# A minibinder for a Sphingomonas peptidase

Target, a peptidase from Sphingomonas: MAIRISRYVLNGIKSLSADAAPREACGLLFGEGATIADFSVTQNVAANPHRHFEIDPAALFAALRAERRGGPRIQGYWHSHPSGDAQPSITDGAMAAPDGKLWAIVAAGEVLCWRAGGEGLHGRFMPVAFVEADEPSV

Starting binder: MKVKFSSEKSLDRFKEVNRAVYEQHPELMPDIDKLLNDAEEIEATLSQAFQMILDLIDKALDQ

Structure prediction before any mutation:
Amino acid sequence: MAIRISRYVLNGIKSLSADAAPREACGLLFGEGATIADFSVTQNVAANPHRHFEIDPAALFAALRAERRGGPRIQGYWHSHPSGDAQPSITDGAMAAPDGKLWAIVAAGEVLCWRAGGEGLHGRFMPVAFVEADEPSV
Amino acid sequence: MKVKFSSEKSLDRFKEVNRAVYEQHPELMPDIDKLLNDAEEIEATLSQAFQMILDLIDKALDQ
């Protein structure tokens, strides 16, 4: 089943990435099944946010707790590469678990998606295609 | 995300979460401390560690 990402999400993460440059912006992706319908912005707590991202642990804990209470379901993560390269870095691979989560990388006004698993780039990321959706299901 | 912190800021935010959990659930402190030590040893993801903490909290609230 192809991944569907709402235009709202794509435009939102592109806009936030541009605003944060030259720092990496980052956050969470939310949705149901193969659809990504919402996102959040989280503080980038990496030691060098110009070259790396790290999701704020407090934001992650809150999102996991909300998910258990019937809130938005976490489908993955997004972050930006101000360098313009939408491929995950070696550091991204070292930080990622092979958990099947989606990773959306924003670079040069485009978004590429990757699935974290046990193979692919850096032994972790397989590229995945997506289609843009005008509006997610409510 | 693995339980490895790239910065003092990232670690401080993690400690803030744990402190809030301990304040709300002081009876769980030994279980959570053991759980976090085990998670660090096996390089569990941050999400996995937090899920295990939330499992402990939810179990305690059912009592």

All structures and effects on binding described here are computed predictions, not measurements.

## I53Y

Ile53, in the binder's third helix, only grazes target Phe61. Here I53Y is predicted to lower binding sharply relative to the starting design, which remains the incumbent. The variant has no reliable bound arrangement. The larger ring may not fit, but so faint an original contact explains little.

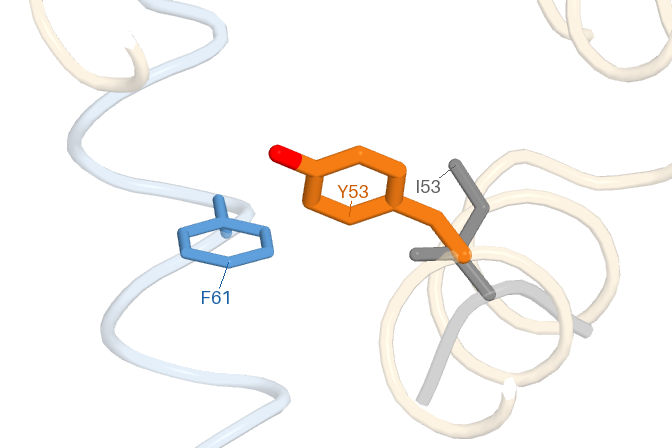
I53Y beside target Phe61, with the old side chain gray, the new one orange and target residues blue. Here and below, any dashes link polar atoms that lie close in one sampled model; the description keeps to bonds found in a majority of the models.

## K2S+Q51Y+L54Y+D55E

Binder Lys2 brushes target Ala94. In helix 3, Gln51 hydrogen-bonds to target Arg68, Asp55 forms a salt bridge with it, and Leu54 lies against the target's Phe61, Leu64, Arg65 and Arg68.

Carrying these substitutions, the binder is greatly impaired in predicted binding. No dependable complex emerges, plausibly because bulky tyrosines disrupt the fit around Arg68, although no substitution is tested alone.

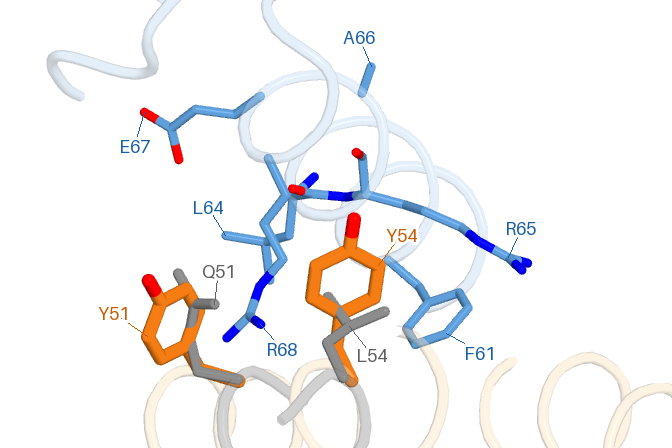
L54Y and Q51Y overlaid on the earlier pose, with target Phe61, Leu64, Arg65 and Arg68.

## K4G+S6Y+S7W+T45Y

Among these binder loop residues, Lys4 has no steady partner, Ser6 hydrogen-bonds to target Glu54, and Thr45 rests on target Ala97. Ser7 hydrogen-bonds to the backbone of target Val45 and touches nearby Ala47.

There is reason to expect that this combination makes binding far weaker. The binder cannot be placed with confidence. Aromatic rings may be unable to reproduce the serines' close hydrogen bonds, and glycine may loosen the loop.

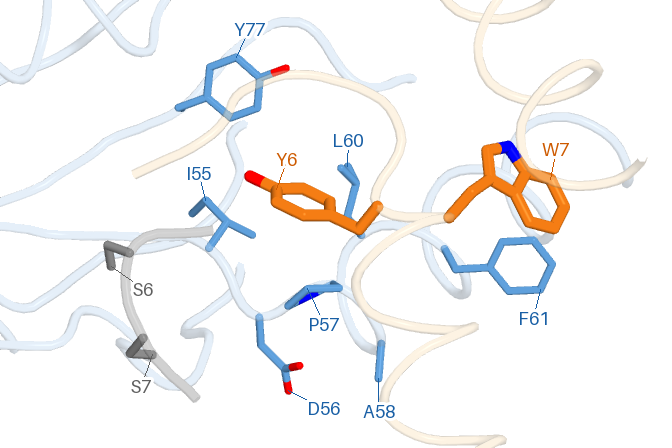
S6Y and S7W overlaid on the earlier pose, with target Asp56, Pro57, Leu60 and Phe61.

## H25Y

His25, in the loop after the binder's first helix, makes no lasting target contact. Against the incumbent, H25Y is predicted to yield a better binder, and it is carried forward.

Tyr25 hydrogen-bonds to target Arg65, probably because its hydroxyl reaches farther than histidine can. Elsewhere, binder Lys4 gains a hydrogen bond to the backbone of target Ala94, while binder Ser10, Arg13 and Leu46 lose some packing.

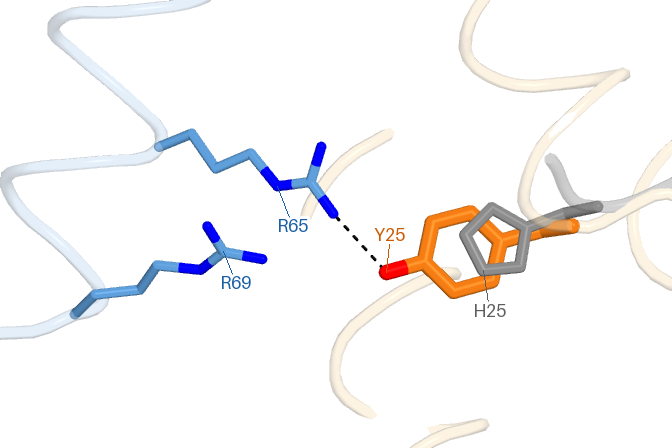
H25Y with target Arg65 and Arg69.

## Q24E+Y25D+S47R+A60G

Binder Gln24 grazes target Arg65, the partner of Tyr25. Binder Ser47 lightly touches the target's Leu60, Leu64 and Tyr77, while binder Ala60 has no steady contact. Here the substitutions lower computed binding greatly.

Glu24 forms a salt bridge with Arg65, but Asp25 loses contact and Gly60 makes none. Arg47 meets target Leu64 and hydrogen-bonds to Tyr77, yet presses against target Lys101. Repulsion between these positive charges and the loss of tyrosine may outweigh the gains.

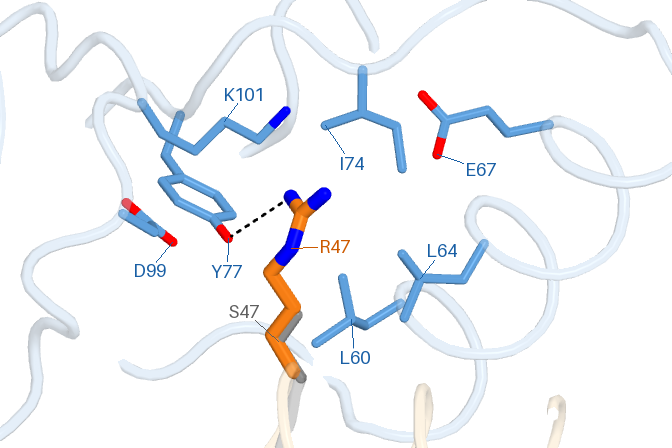
S47R with target Leu60, Leu64, Tyr77 and Lys101.

## K4T+R13E+F14L+I57L

Binder Lys4 bonds to the backbone of target Ala94, and Arg13 pairs with target Asp56 while resting on Pro57. Binder Phe14 and Ile57 skim target Pro57 and Phe61, respectively.

With these substitutions, the binder is expected to be severely impaired relative to the incumbent. No trustworthy pose results. Charge reversal beside Asp56 is a likely contributor, though the other changes may also matter.

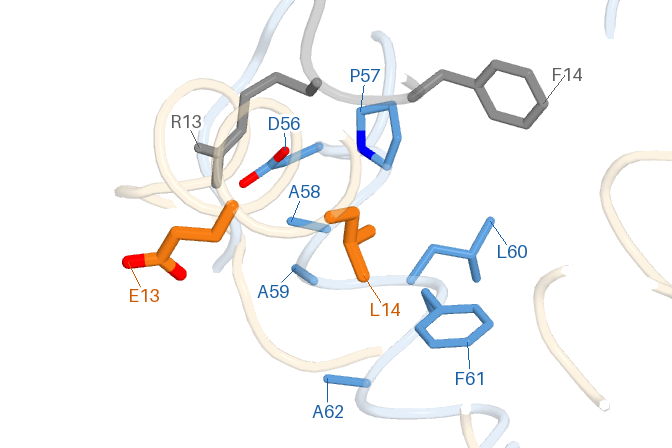
R13E and F14L overlaid on the earlier pose, with target Asp56, Pro57 and Phe61.

## S47V

Ser47, in binder helix 3, sits just within reach of target Leu60, Leu64 and Tyr77. There is reason to expect that S47V makes binding weaker.

Val47 packs against Leu60, and binder Phe14 and Leu46 gain packing, but the bond from Lys4 to target Ala94 disappears. The branched side chain may shift the binder enough to cancel the benefit of added nonpolar contact.

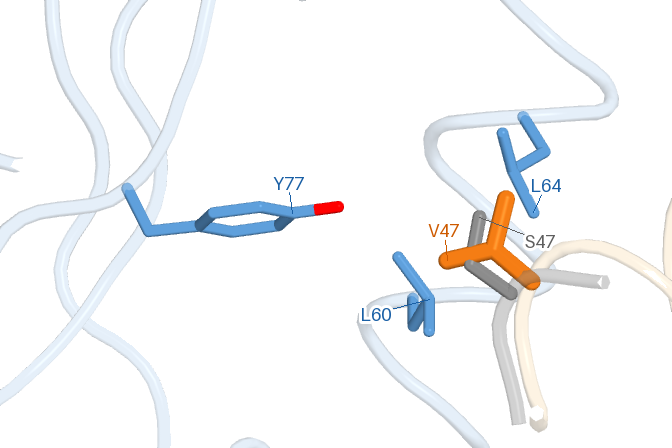
S47V with target Leu60, Leu64 and Tyr77.

## Y25D+D33L+T45S+S47E

Binder Tyr25 bonds to target Arg65, Thr45 rests on target Ala97, and Ser47 borders the patch around target Leu64. Asp33, in binder helix 2, has no steady partner. Against the incumbent, this variant is predicted to be a much poorer binder.

Neither Asp25 nor Leu33 engages the target, Ser45 scarcely reaches Ala97, and binder Lys4 loses its hydrogen bond. Glu47 touches Leu64 but approaches target Asp99. Like-charge repulsion and tyrosine loss are again plausible, inseparable causes.

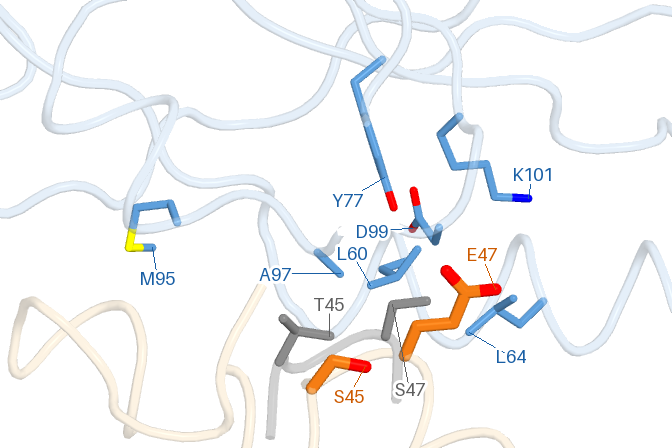
S47E and T45S with target Leu64, Ala97, Asp99 and Lys101.

## R13Y

Arg13, in binder helix 1, forms a salt bridge with target Asp56 and leans on Pro57. Here R13Y lowers predicted binding.

Tyr13 covers target Pro57, Ala58 and Phe61, while binder Val17 and Val21 lose packing on that patch. Although contacts also appear elsewhere, they seem not to compensate for the missing charge pair.

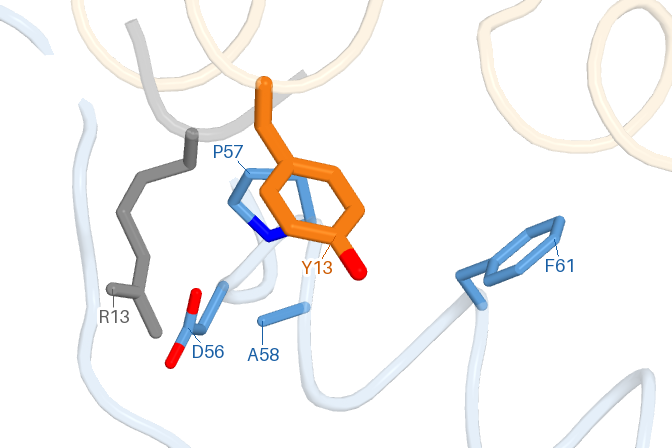
R13Y with target Asp56, Pro57, Ala58 and Phe61.

## Q51N

Binder Gln51 holds target Arg68 through backbone and side-chain hydrogen bonds. Carrying Q51N, the binder is essentially unchanged in modelled binding, and the incumbent stays. Asn51 preserves those bonds, suggesting that a shorter amide serves about as well.

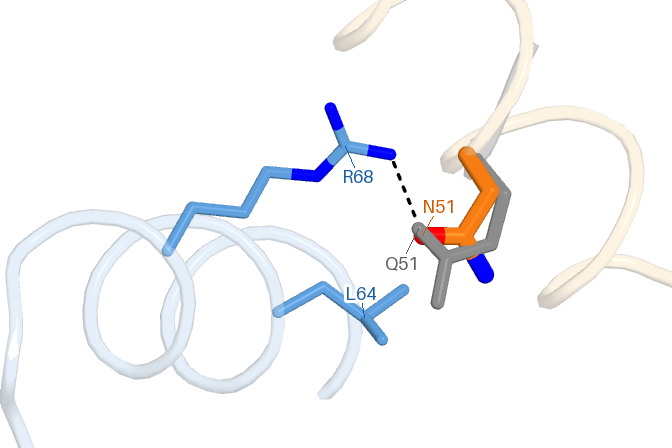
Q51N with target Leu64 and Arg68.

## F5A

Phe5, in the binder's opening loop, makes only glancing contact with target Glu54 and Met95. F5A can be expected to make binding far weaker.

No convincing bound pose remains, which the sparse contacts do not explain. The ring may support the binder's own structure, positioning neighbouring Lys4, Ser6 and Ser7.

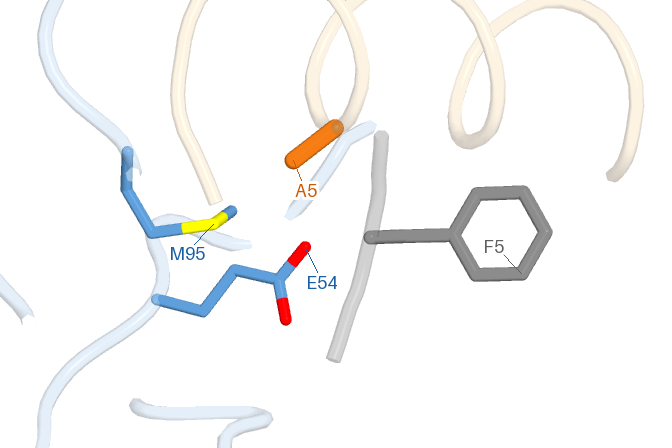
F5A overlaid on the earlier pose, with target Glu54 and Met95.

## R13K

Binder Arg13 engages target Asp56 by charge and Pro57 by packing. Against the incumbent, R13K is predicted to leave binding about the same, and it is not adopted.

Lys13 keeps both interactions and also lies against target Val45 and Asp56. Taken with the tyrosine and glutamate variants, this suggests that positive charge matters more than arginine's particular shape.

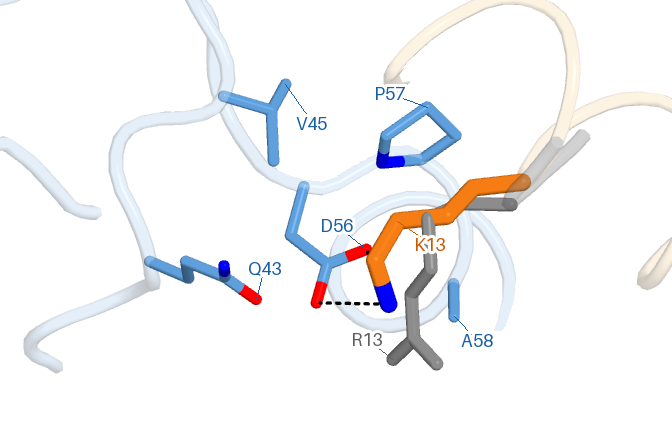
R13K with target Val45, Asp56 and Pro57.

## K9E+Q24E+S47V+Q51N

Binder Lys9 rests on target Val45, Gln24 brushes target Arg65, Ser47 skims the patch around target Leu60, and Gln51 bonds to target Arg68. Here the combination lowers computed binding.

Glu9 hydrogen-bonds to target Gln43, Glu24 pairs with Arg65, Val47 meets Leu60, and Asn51 still holds Arg68. Binder Lys4 loses its bond to target Ala94, as with S47V alone, making valine a reasonable suspect.

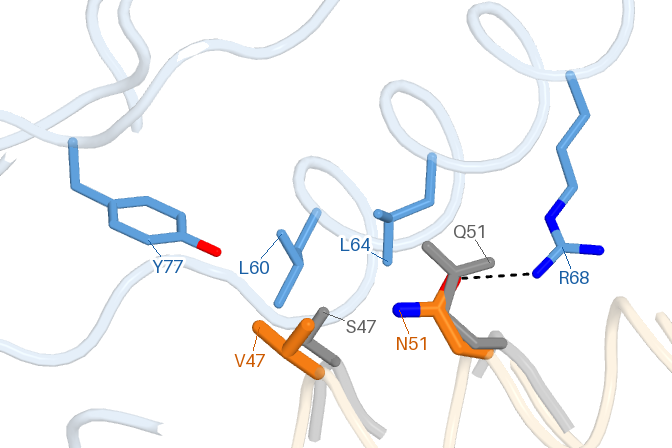
Q51N and S47V with target Leu60, Leu64, Arg68 and Tyr77.

## K4Q+F5S+K9Q+L54F

Binder Lys4 bonds to target Ala94, Phe5 grazes target Glu54 and Met95, and Lys9 touches target Val45. Binder Leu54 nestles among the target's Phe61, Leu64, Arg65 and Arg68.

Carrying these substitutions, the binder is heavily impaired in predicted binding. Its placement becomes uncertain. Removing the Phe5 ring could suffice, given F5A, so the variant says little about L54F itself.

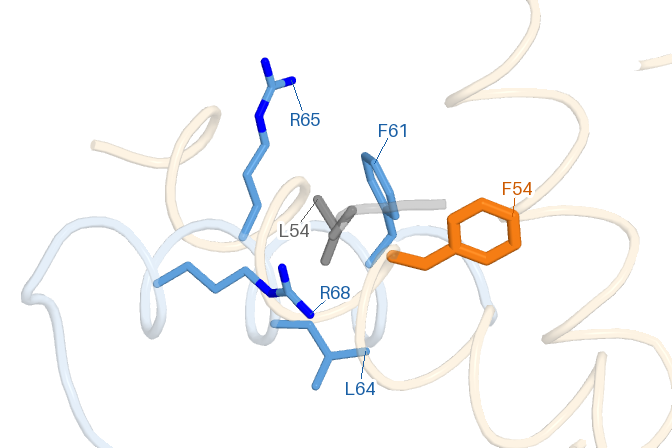
L54F overlaid on the earlier pose, with target Phe61, Leu64, Arg65 and Arg68.

## Y25R

Binder Tyr25 hydrogen-bonds to target Arg65. There is reason to expect that Y25R weakens binding.

Arg25 finds no stable partner, as might be expected of a cation that cannot accept Arg65's hydrogen bond. Since the short, oppositely charged aspartate also fails to engage, the position probably needs an acceptor with sufficient reach.

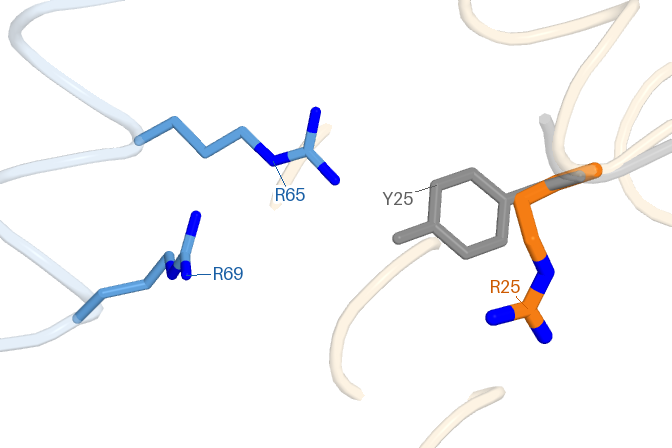
Y25R with target Arg65 and Arg69.

## L11R+Q24E+T45V+L46P

Binder Leu11 has no steady target contact, and Gln24 only brushes target Arg65. Binder Thr45 and Leu46 rest on target Ala97 and Pro57, respectively. Against the incumbent, this variant is predicted to be a better binder, and all its substitutions are carried forward.

Glu24 forms a salt bridge with Arg65, and binder Val45 settles against target Met95. Pro46 lightly touches target Glu54, Leu60 and Met95, while Arg11 stays unengaged. Binder Phe14 and Gln48 gain packing against Pro57 and Ala97, respectively. Charge pairing, nonpolar contact and a proline stiffening the start of helix 3 may all help, but none is isolated, and Q24E also occurs in variants that fare worse.

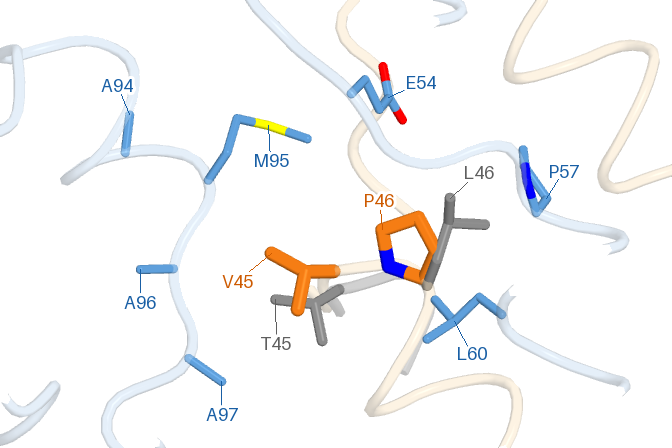
T45V and L46P with target Glu54, Pro57, Leu60, Met95 and Ala97.

## K9E+V45T+Q51N+L61E

Binder Lys9 touches target Val45, the binder's own Val45 meets target Met95, and Gln51 bonds to target Arg68. Binder Leu61 has no steady partner. Here the substitutions keep predicted binding roughly steady, and the incumbent is retained.

Glu9 and Asn51 preserve the old contacts, Thr45 returns to target Ala97, and Glu61 adds a salt bridge with target Arg69. Packing lost by binder Ser7, Ser10 and Gln48 may offset that gain, or the bridge may simply contribute little.

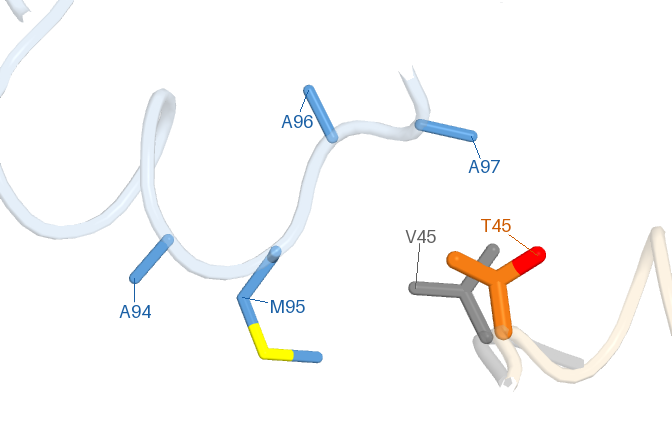
V45T with target Ala94, Met95, Ala96 and Ala97.

## What the target wants from a binder

The best design overall carries L11R+Q24E+H25Y+T45V+L46P. Its interface is confidently modelled, and its predicted binding is far better than that of the starting design.

Final binder: MKVKFSSEKSRDRFKEVNRAVYEEYPELMPDIDKLLNDAEEIEAVPSQAFQMILDLIDKALDQ

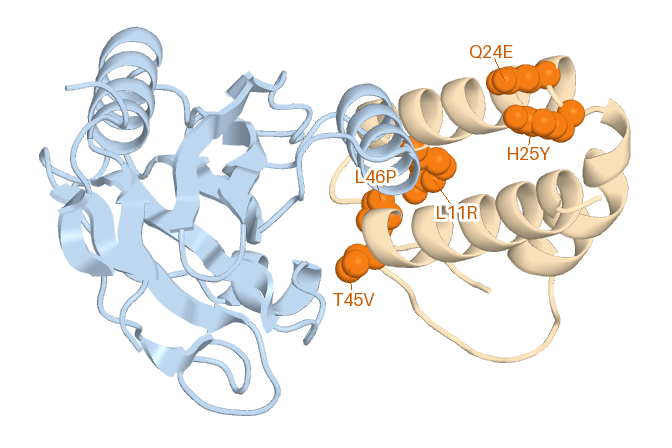
The whole final complex, with the target pale blue, the binder pale orange and side chains that differ from the start as orange spheres.

The predictions favor a nonpolar centre, in which binder Phe14, Val17, Val21, Phe50 and Leu54 cover the target helix bearing Pro57, Ala58, Leu60, Phe61 and Leu64. Beside it, the target's arginines are met by acids and hydrogen-bond acceptors: binder Glu24 and Tyr25 for Arg65, and binder Asp55, Asp58 and either amide at position 51 for Arg68. H25Y is the only gain traced to a single substitution.

They also favor arginine or lysine at binder position 13, opposite target Asp56, and an intact opening loop, with Phe5 retained and Lys4, Ser6 and Ser7 supplying hydrogen bonds. Binder Val45 and Pro46 appear to suit the region around target Met95, though they are supported only as part of a group.

The predictions disfavor tyrosine at binder position 53, removal of the rings at 5 and 25, and loss of the positive charge at 13. Position 47 fares best as a small serine, perhaps because valine shifts the fit and either charge meets a like charge on the target. Aromatic replacements at binder positions 6, 7, 51 and 54 also warrant caution, although that evidence comes only from combined substitutions.